The starting design was a 67-residue minibinder, with three helices and a short strand, set against an HTH luxR-type domain-containing protein from Rubellimicrobium.

Target sequence: MSFNPILKRVLIYNPNPLLAESLCNGLELCGPFTTKACSRGLMETLVEFRPNIVVLDPGHLPVAPELWRAEVERQLPGCEALAYVDMDDRGAALRCLAAGFVGAVSQGRGIEALVEAVTAANLGGIYVDQSFAPGAPVLRAATEIAEGEGPGHLSDRERYVLEHVARGFSNKEIAGKLGLSAKTVETYRSRAAGKLGLRRKSDIVQFALRNDWLAERPYAM

Starting binder: MEKDFPYNEAGAEIMLEGIIEYQEKNGPITFEGFKKVMKEKTKDNPEAKEFVEYKIERFEKRREKKQ

The two are predicted to dock like this:
């Protein structure tokens, strides 16, 4: 019997264990992957599991992606990295590619995009999600989100509103913070939830948790 | 440290755009395809060329060291 090295060993790193486990399950349903979810001790887990590919959001790294990529190269030659980033964060995708990641995949795409990226990386290729193309959001539905910063993006106000809804602030409280009417806040809330396919407040809270919007003091300097 | 080029946005943009343009026509780009595309897209931009060639060199060293 020959062993089968095409079983692609994929480490999914995310501080949210449910997200990491869900992505692992999704990959295993879609292809012949051996996966491991990791929410703590990334370098220790990398050395122990020896993945072909690690998938992570560079915002979760404690150091710049260049430094992290160099350290992984030193400790685990042959391990490639894929950036799994917010669709709005083209800058992170650019920096990860420049740091030597073999791809960038938007968290806003379905699991199929991640499968495609992992498959390409295992074949020695490079994959970049079309959502990161310059000017990529097309003008469709422009009339429904004409005030937004562009299709497929939450505006700064839309994101601010959803974050505060997830933290439990009322529309009136949010309106006070922004200098807007409560009705205007409801408009932002409805548009943002619609862009993300979220219907109920509990859906908004879960989305915010999955995307680490509710971290206390994200600027603990 | 010395030769680790600082982030160069123009070079990173060329890398991303080149990969995406290739993918729209051909599917995911191979590393050999990436090198060819980068050689063409940077030929008139010496700073971006230097940055991208350095990154390609790091890429090649990593692939030569695999198991």
């Amino acid at each position: 019997m020959s062993f089968n090295p095409i079983l692609k060993r994929v480490l999914i790193y995310n501080p949210n264990p449910l997200l990491a486990e869900s992505l692992c399950n999704g990959l295993e349903l879609c292809g012949p992957f051996t996966t491991k979810a990791c929410s703590r001790g990334l370098m220790e887990t990398l050395v122990e599991f020896r993945p072909n590919i690690v998938v992570l959001d560079p915002g979760h790294l404690p150091v710049a992606p260049e430094l992290w990529r160099a350290e992984v190269e030193r400790q685990l030659p042959g391990c490639e990295a894929l950036a799994y980033v917010d669709m709005d964060d083209r800058g992170a995708a650019l920096r990860c590619l420049a740091a030597g990641f073999v791809g960038a995949v938007s968290q806003g795409r379905g699991i199929e995009a991640l499968v495609e990226a992992v498959t390409a990386a295992n074949l020695g290729g490079i994959y970049v999600d079309q959502s990161f193309a310059p000017g990529a959001p097309v003008l469709r539905a422009a009339t429904e989100i004409a005030e937004g910063e562009g299709p497929g993006h939450l505006s700064d106000r839309e994101r601010y509103v959803l974050e505060h809804v997830a933290r439990g602030f009322s529309n009136k409280e949010i309106a006070g913070k922004l200098g807007l009417s409560a009705k205007t806040v409801e408009t932002y809330r409805s548009r943002a939830a619609g862009k993300l396919g979220l219907r109920r407040k509990s859906d908004i809270v879960q989305f915010a948790l999955r995307n680490d919007w509710l971290a206390e003091r994200p600027y603990a300097m | 440290m010395e030769k680790d080029f600082p982030y160069n946005e123009a070079g990173a943009e060329i890398m991303l755009e080149g990969i995406i343009e290739y993918q729209e026509k051909n599917g995911p780009i191979t590393f050999e395809g990436f090198k060819k595309v980068m050689k063409e897209k940077t030929k008139d931009n010496p700073e971006a060329k230097e940055f991208v060639e350095y990154k390609i060199e790091r890429f090649e060293k990593r692939r030569e060291k695999k198991q």

The binder's first helix lay across a hydrophobic patch formed by target Leu94, Leu97, Val128 and Phe132. Its strand paired with the target's at Ile126, and its third helix ran from target Ala98 toward the acidic Glu73 and Glu80. All structures, and all verdicts on whether binding rose, fell or held, were computed rather than measured.

The first candidate combined Ile20Met and Thr30Ala. Ile20, in the first helix, rested on target Val128 and Ala133, while the strand's Thr30 grazed target Gly124 and Gly125. Adding the pair was predicted to make binding far weaker than in the baseline, the best design so far. No reliable pose emerged, and neither substitution could be blamed alone.

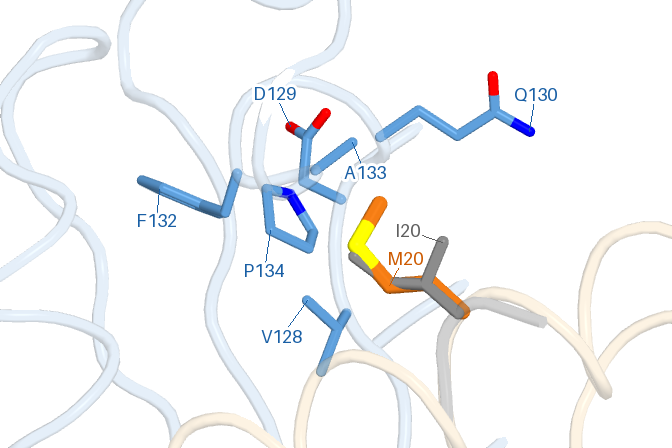
Ile20Met near target Val128 and Ala133, with the old side chain gray, the new one orange and target residues blue. In every panel, a dashed line is a polar contact in that particular model; only those that persist from model to model count as bonds in the text.

Thr30Arg changed only the strand residue skirting target Gly124 and Gly125. Predicted affinity fell sharply. The binder could not be placed with confidence, perhaps because a long, charged side chain was hard to accommodate beside the paired strands.

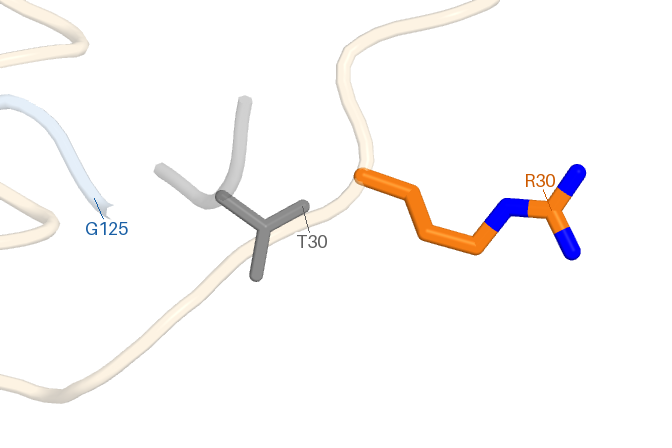
Thr30Arg laid onto the earlier pose, beside target Gly125.

Ile29Gln came with Arg63Gln. The strand's Ile29 lay against target Ile126 and hydrogen-bonded to it, backbone to backbone; Arg63, in the third helix, bonded to the backbone of target Gly124. With both in place, the binder was expected to fall far short of the baseline. Its position became uncertain. Losing hydrophobic cover over the strand pairing may have contributed.

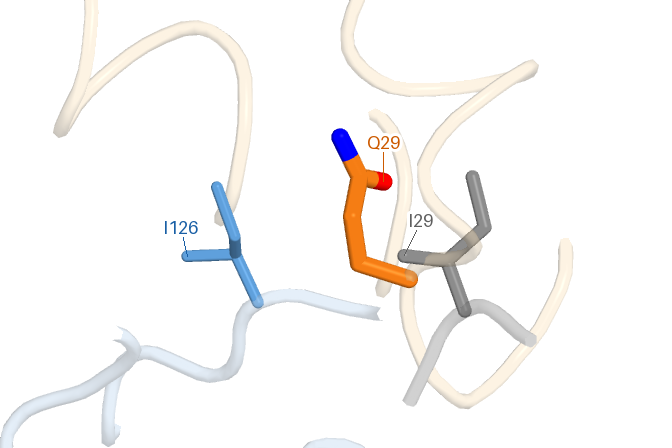
Ile29Gln beside target Ile126.

Arg62Glu reversed a charge in the third helix. Arg62 made a salt bridge with target Glu80, bonded to the Gly100 backbone, and touched Glu73 and the like-charged Arg69. Upon this substitution, the complex was predicted to form far less readily. No dependable arrangement was found, plausibly because the target's glutamates repelled the new carboxylate.

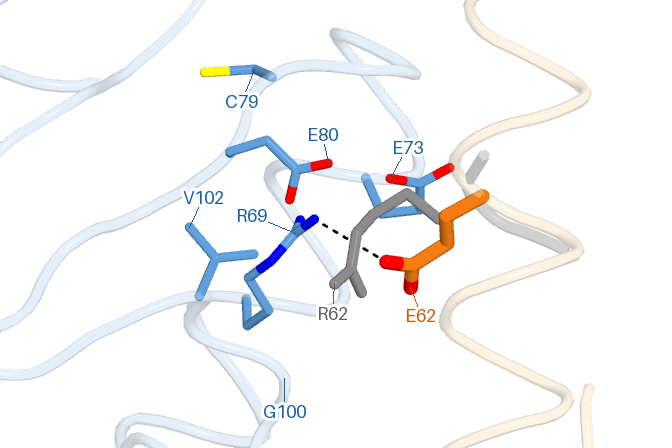
Arg62Glu among target Arg69, Glu73 and Glu80.

Leu16Met and Ile29Leu altered the first-helix leucine seated on target Leu94, Leu97, Val128 and Phe132, and the strand residue on target Ile126. Together they were expected to weaken binding. Met16 additionally reached target Arg90 and Ala93, and Leu29 kept the strand pairing, but binder Phe59 left target Val102. The contacts gave no clear explanation, though side-chain shape may have mattered.

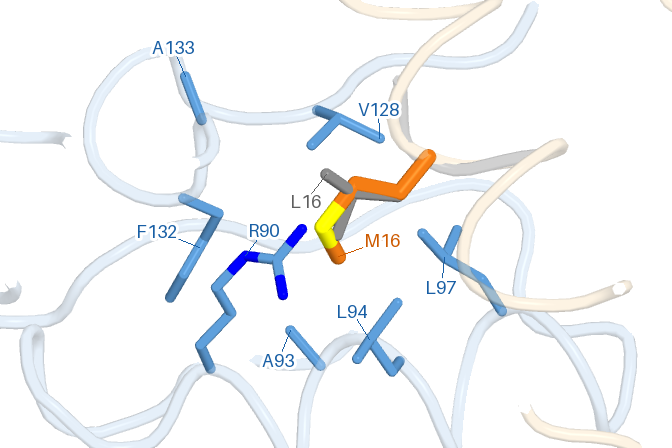
Leu16Met among target Arg90, Ala93, Leu94, Leu97, Val128 and Phe132.

Arg62Gln neutralized the arginine that engaged target Glu80 and Gly100. Computed affinity fell. Gln62 touched only target Glu73, without the salt bridge or backbone bond. Since glutamine cost less than glutamate, this site appeared to prefer positive charge and tolerate negative charge least.

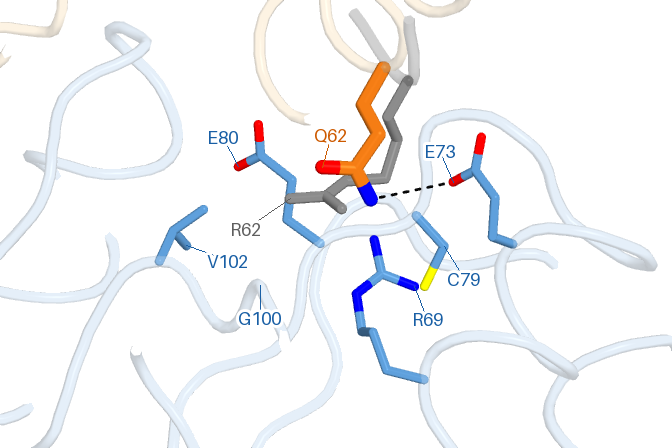
Arg62Gln near target Glu73, Glu80 and Gly100.

Ala12Val and Leu16Tyr enlarged two first-helix residues, one on target Leu94 and the other central to the hydrophobic patch. This candidate was predicted to underperform the baseline by a wide margin. It had no trustworthy pose; the combined bulk may have crowded a closely fitted surface.

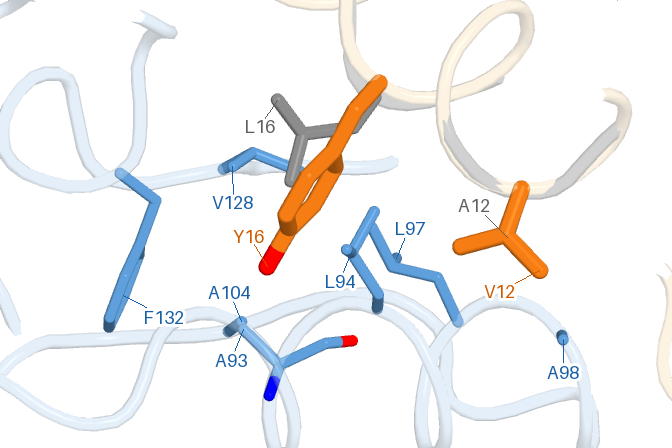
Leu16Tyr and Ala12Val laid onto the earlier pose, near target Leu94, Leu97 and Phe132.

Glu24Lys was paired with Lys55Leu. Glu24, in the first helix, brushed target Gln130, and Lys55, in the third, touched target Ala98 and bonded to its backbone. The modelled complex formed about as readily as before. Lys24 settled against target Gln130, and Leu55 still touched Ala98 without the hydrogen bond, whose loss was apparently minor or offset.

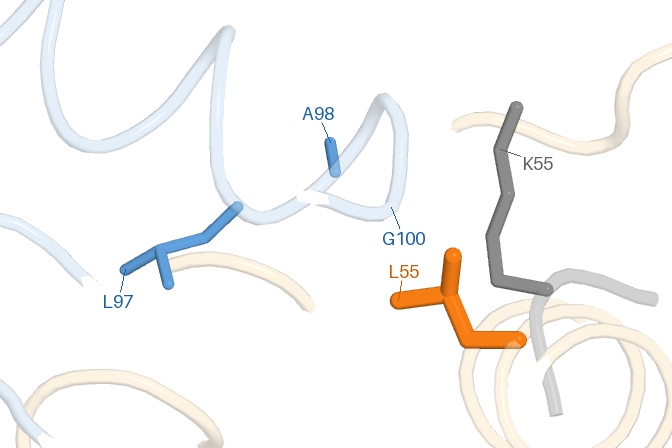
Lys55Leu near target Leu97, Ala98 and Gly100.

Lys55Arg replaced that same lysine on target Ala98. Adding it was predicted to tighten binding, and this candidate became the baseline. Arg55 bonded to the backbones of target Ala98 and Ala99 and reached Gly100, while binder Ile20 gained target Gln130. The broad guanidinium group probably engaged backbone carbonyls more fully than lysine could.

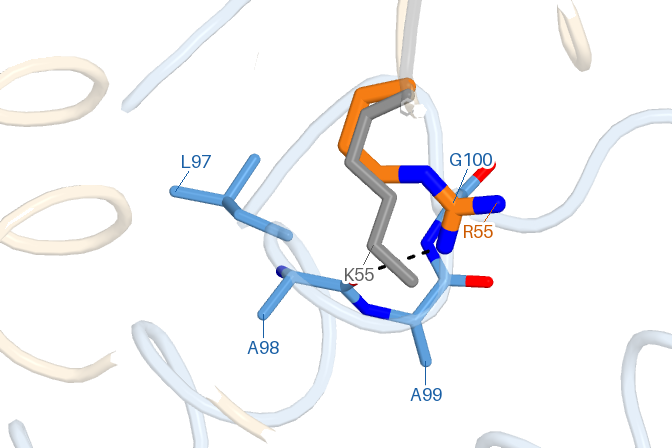
Lys55Arg near target Ala98, Ala99 and Gly100, with the old binder laid onto the new pose.

Glu17Val and Phe59Gln followed. Glu17, in the first helix, had only marginal contact with target Pro134, and Phe59, in the third, leaned on target Val102. Predicted affinity rose, and both were carried forward. Val17 sat against Pro134, Gln59 retained Val102, and binder Arg55 switched its backbone bonds to target Leu97 and Phe101. Valine may have suited the nonpolar proline ring, but neither substitution was tested alone.

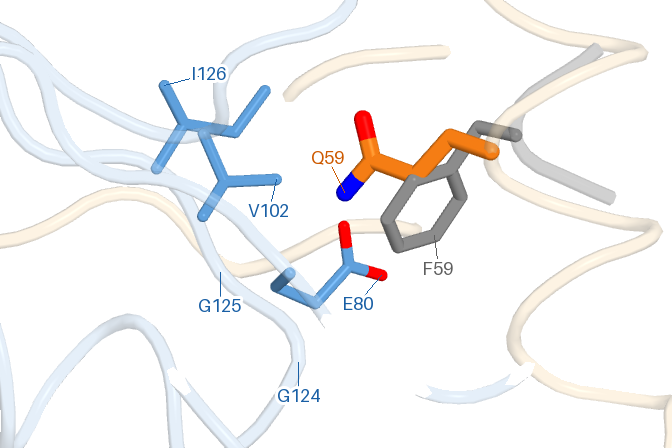
Phe59Gln near target Glu80, Val102 and Ile126.

Ala10Ile changed a first-helix residue with no lasting target contact, and the accompanying Phe51Ile changed a third-helix residue on target Ala98. With these in place, the binder was predicted to outperform the baseline, and it took over that role. Ile10 remained unengaged and Ile51 kept Ala98, while binder Phe5 gained target Glu66, Arg95 and Ala98, and binder Gln59 lost Val102. A smaller residue 51 may have made room for Phe5, although the credit belonged to the pair.

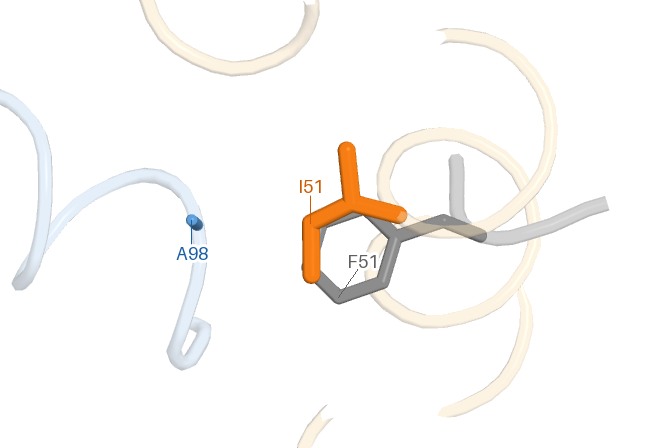
Phe51Ile beside target Ala98.

Phe5Trp enlarged the loop residue now lying on target Glu66, Arg95, Ala98 and Ala99. The complex was expected to form about as readily, so the baseline stood. Tryptophan touched the same residues, suggesting that either aromatic side chain could cover this surface.

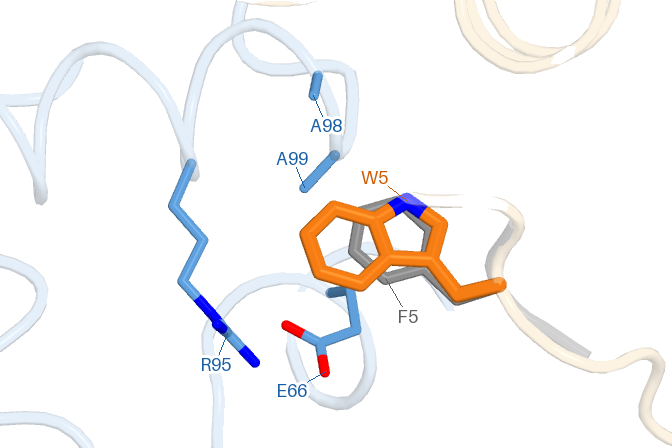
Phe5Trp against target Glu66, Arg95, Ala98 and Ala99.

Phe5Leu offered that same surface an aliphatic side chain. It was predicted to make binding weaker. Leu5 held no stable contact, the binder moved, and its Ile51 and Arg55 no longer rested on target Ala98. A broad ring seemed to help seat this part of the interface.

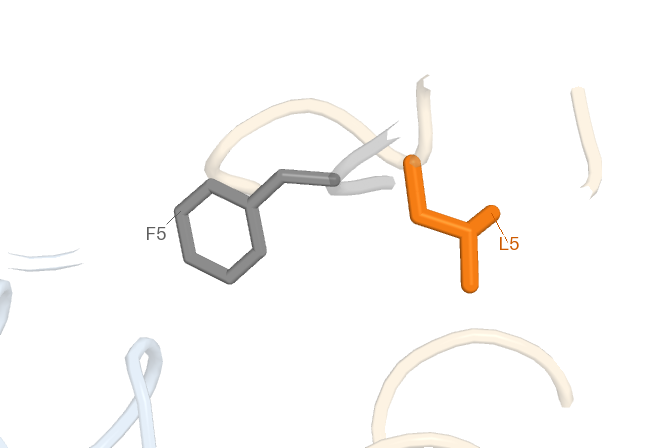
Phe5Leu, with the old binder laid onto the new pose and no target residue close enough to draw.

Ile29Tyr modified the strand residue paired with target Ile126. Modelled affinity dropped. Tyr29 only skimmed target Gly125 and Ile126, the backbone bond disappeared, and binder Leu16 lost target Leu97; new contacts from binder Asn8 and Ile10 did not compensate. Consistent with the glutamine and leucine candidates, the strand appeared to favor a hydrophobic, beta-branched residue.

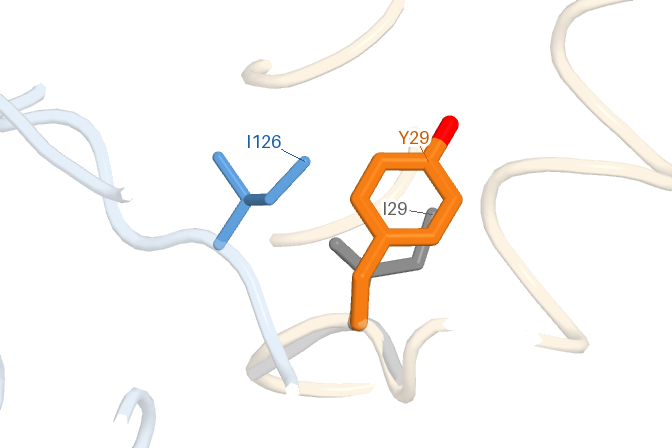
Ile29Tyr beside target Ile126, with the old binder laid onto the new pose.

Glu9Asp shortened a first-helix residue that scarcely reached target Leu94. The binder roughly matched the baseline in the prediction, and the substitution was not kept. Asp9 had no persistent target contact, but there had probably been little to lose.

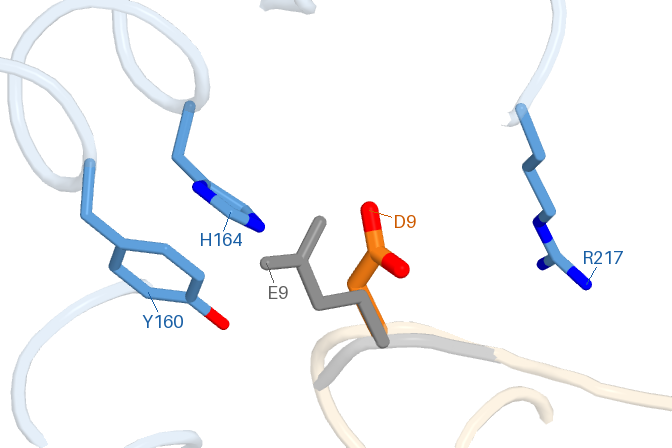
Glu9Asp with target Tyr160, His164 and Arg217, the old binder laid onto the new pose.

Phe5Arg and Arg58Asn replaced the ring on target Arg95 and Ala98 and a third-helix arginine salt-bridged to target Glu73. Upon these substitutions, the complex was predicted to form far less readily. Neither new residue held onto the target, and the pose changed. Binder Ile51 and Arg55 lost Ala98, and binder Arg62 lost its bridge to Glu73. The shift resembled that of Phe5Leu, with lost charge pairing possibly adding to the cost.

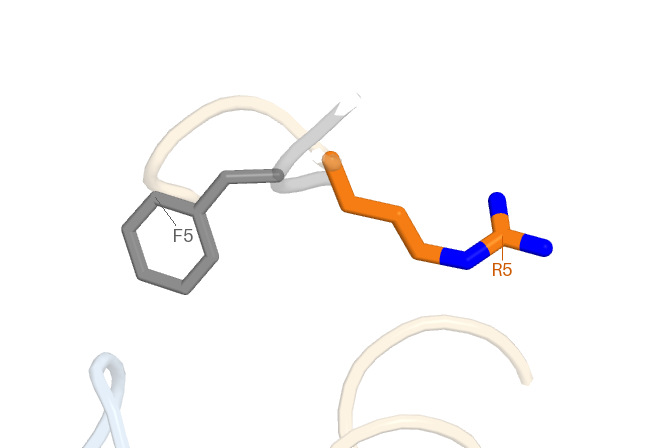
Phe5Arg, with the old binder laid onto the new pose and no target residue near enough to show.

Tyr7Phe removed the hydroxyl from a loop residue on target Arg95 and Ala98. It was expected to make little difference to binding, and tyrosine stayed. Phe7 kept both partners, implying that the ring supplied the useful contact.

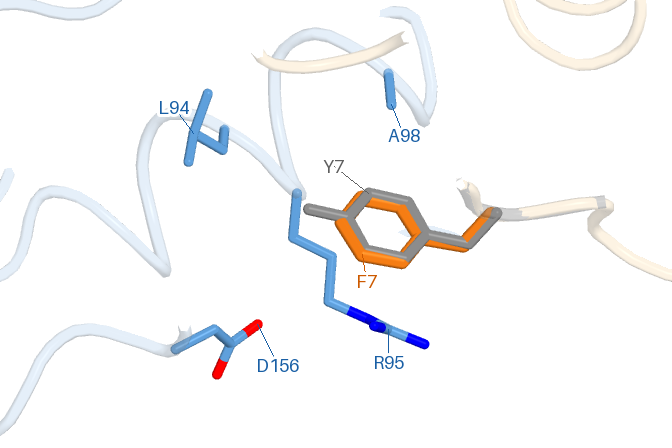
Tyr7Phe near target Arg95 and Ala98, with the old binder laid onto the new pose.

Ile20Val trimmed the first-helix residue touching target Val128, Gln130, Phe132 and Ala133. Predicted affinity held about steady, leaving the baseline unchanged. Val20 lost only Phe132, apparently a dispensable contact for this position.

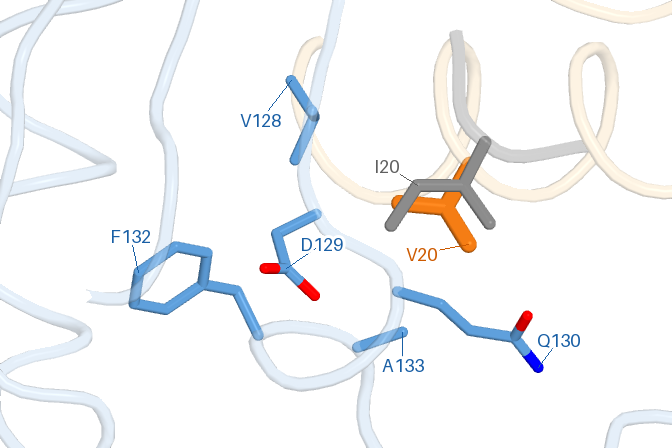
Ile20Val among target Val128, Gln130, Phe132 and Ala133.

The best design overall carried Ala10Ile, Glu17Val, Phe51Ile, Lys55Arg and Phe59Gln. It was predicted to bind far better than the start, through a confidently modelled interface.

Final binder: MEKDFPYNEIGAEIMLVGIIEYQEKNGPITFEGFKKVMKEKTKDNPEAKEIVEYRIERQEKRREKKQ

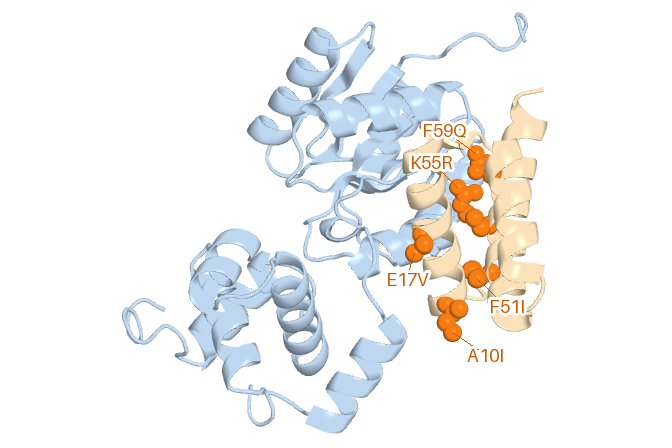
The final complex, with the target pale blue, the binder pale orange and side chains differing from the start as orange spheres.

The predictions favored a binder with closely fitted aliphatic residues on the target's hydrophobic patch: leucine at binder position 16, isoleucine or valine at 20, and isoleucine at 29, where the strand paired with target Ile126. They favored aromatic rings at binder positions 5 and 7 over target Arg95 and Ala98, arginine at 55 for the nearby target backbone, and arginines at 58 and especially 62 facing target Glu73 and Glu80. Binder Val17 with Gln59, and Ile10 with Ile51, were supported only as pairs.

The changes to avoid, by the same predictions, were removing the ring at 5, neutralizing or reversing the charge at 62, and placing tyrosine at 29 or arginine at 30. Extra bulk at 12 and 16, methionine at 20 and glutamine at 29 were also suspect, though each was seen only alongside another substitution.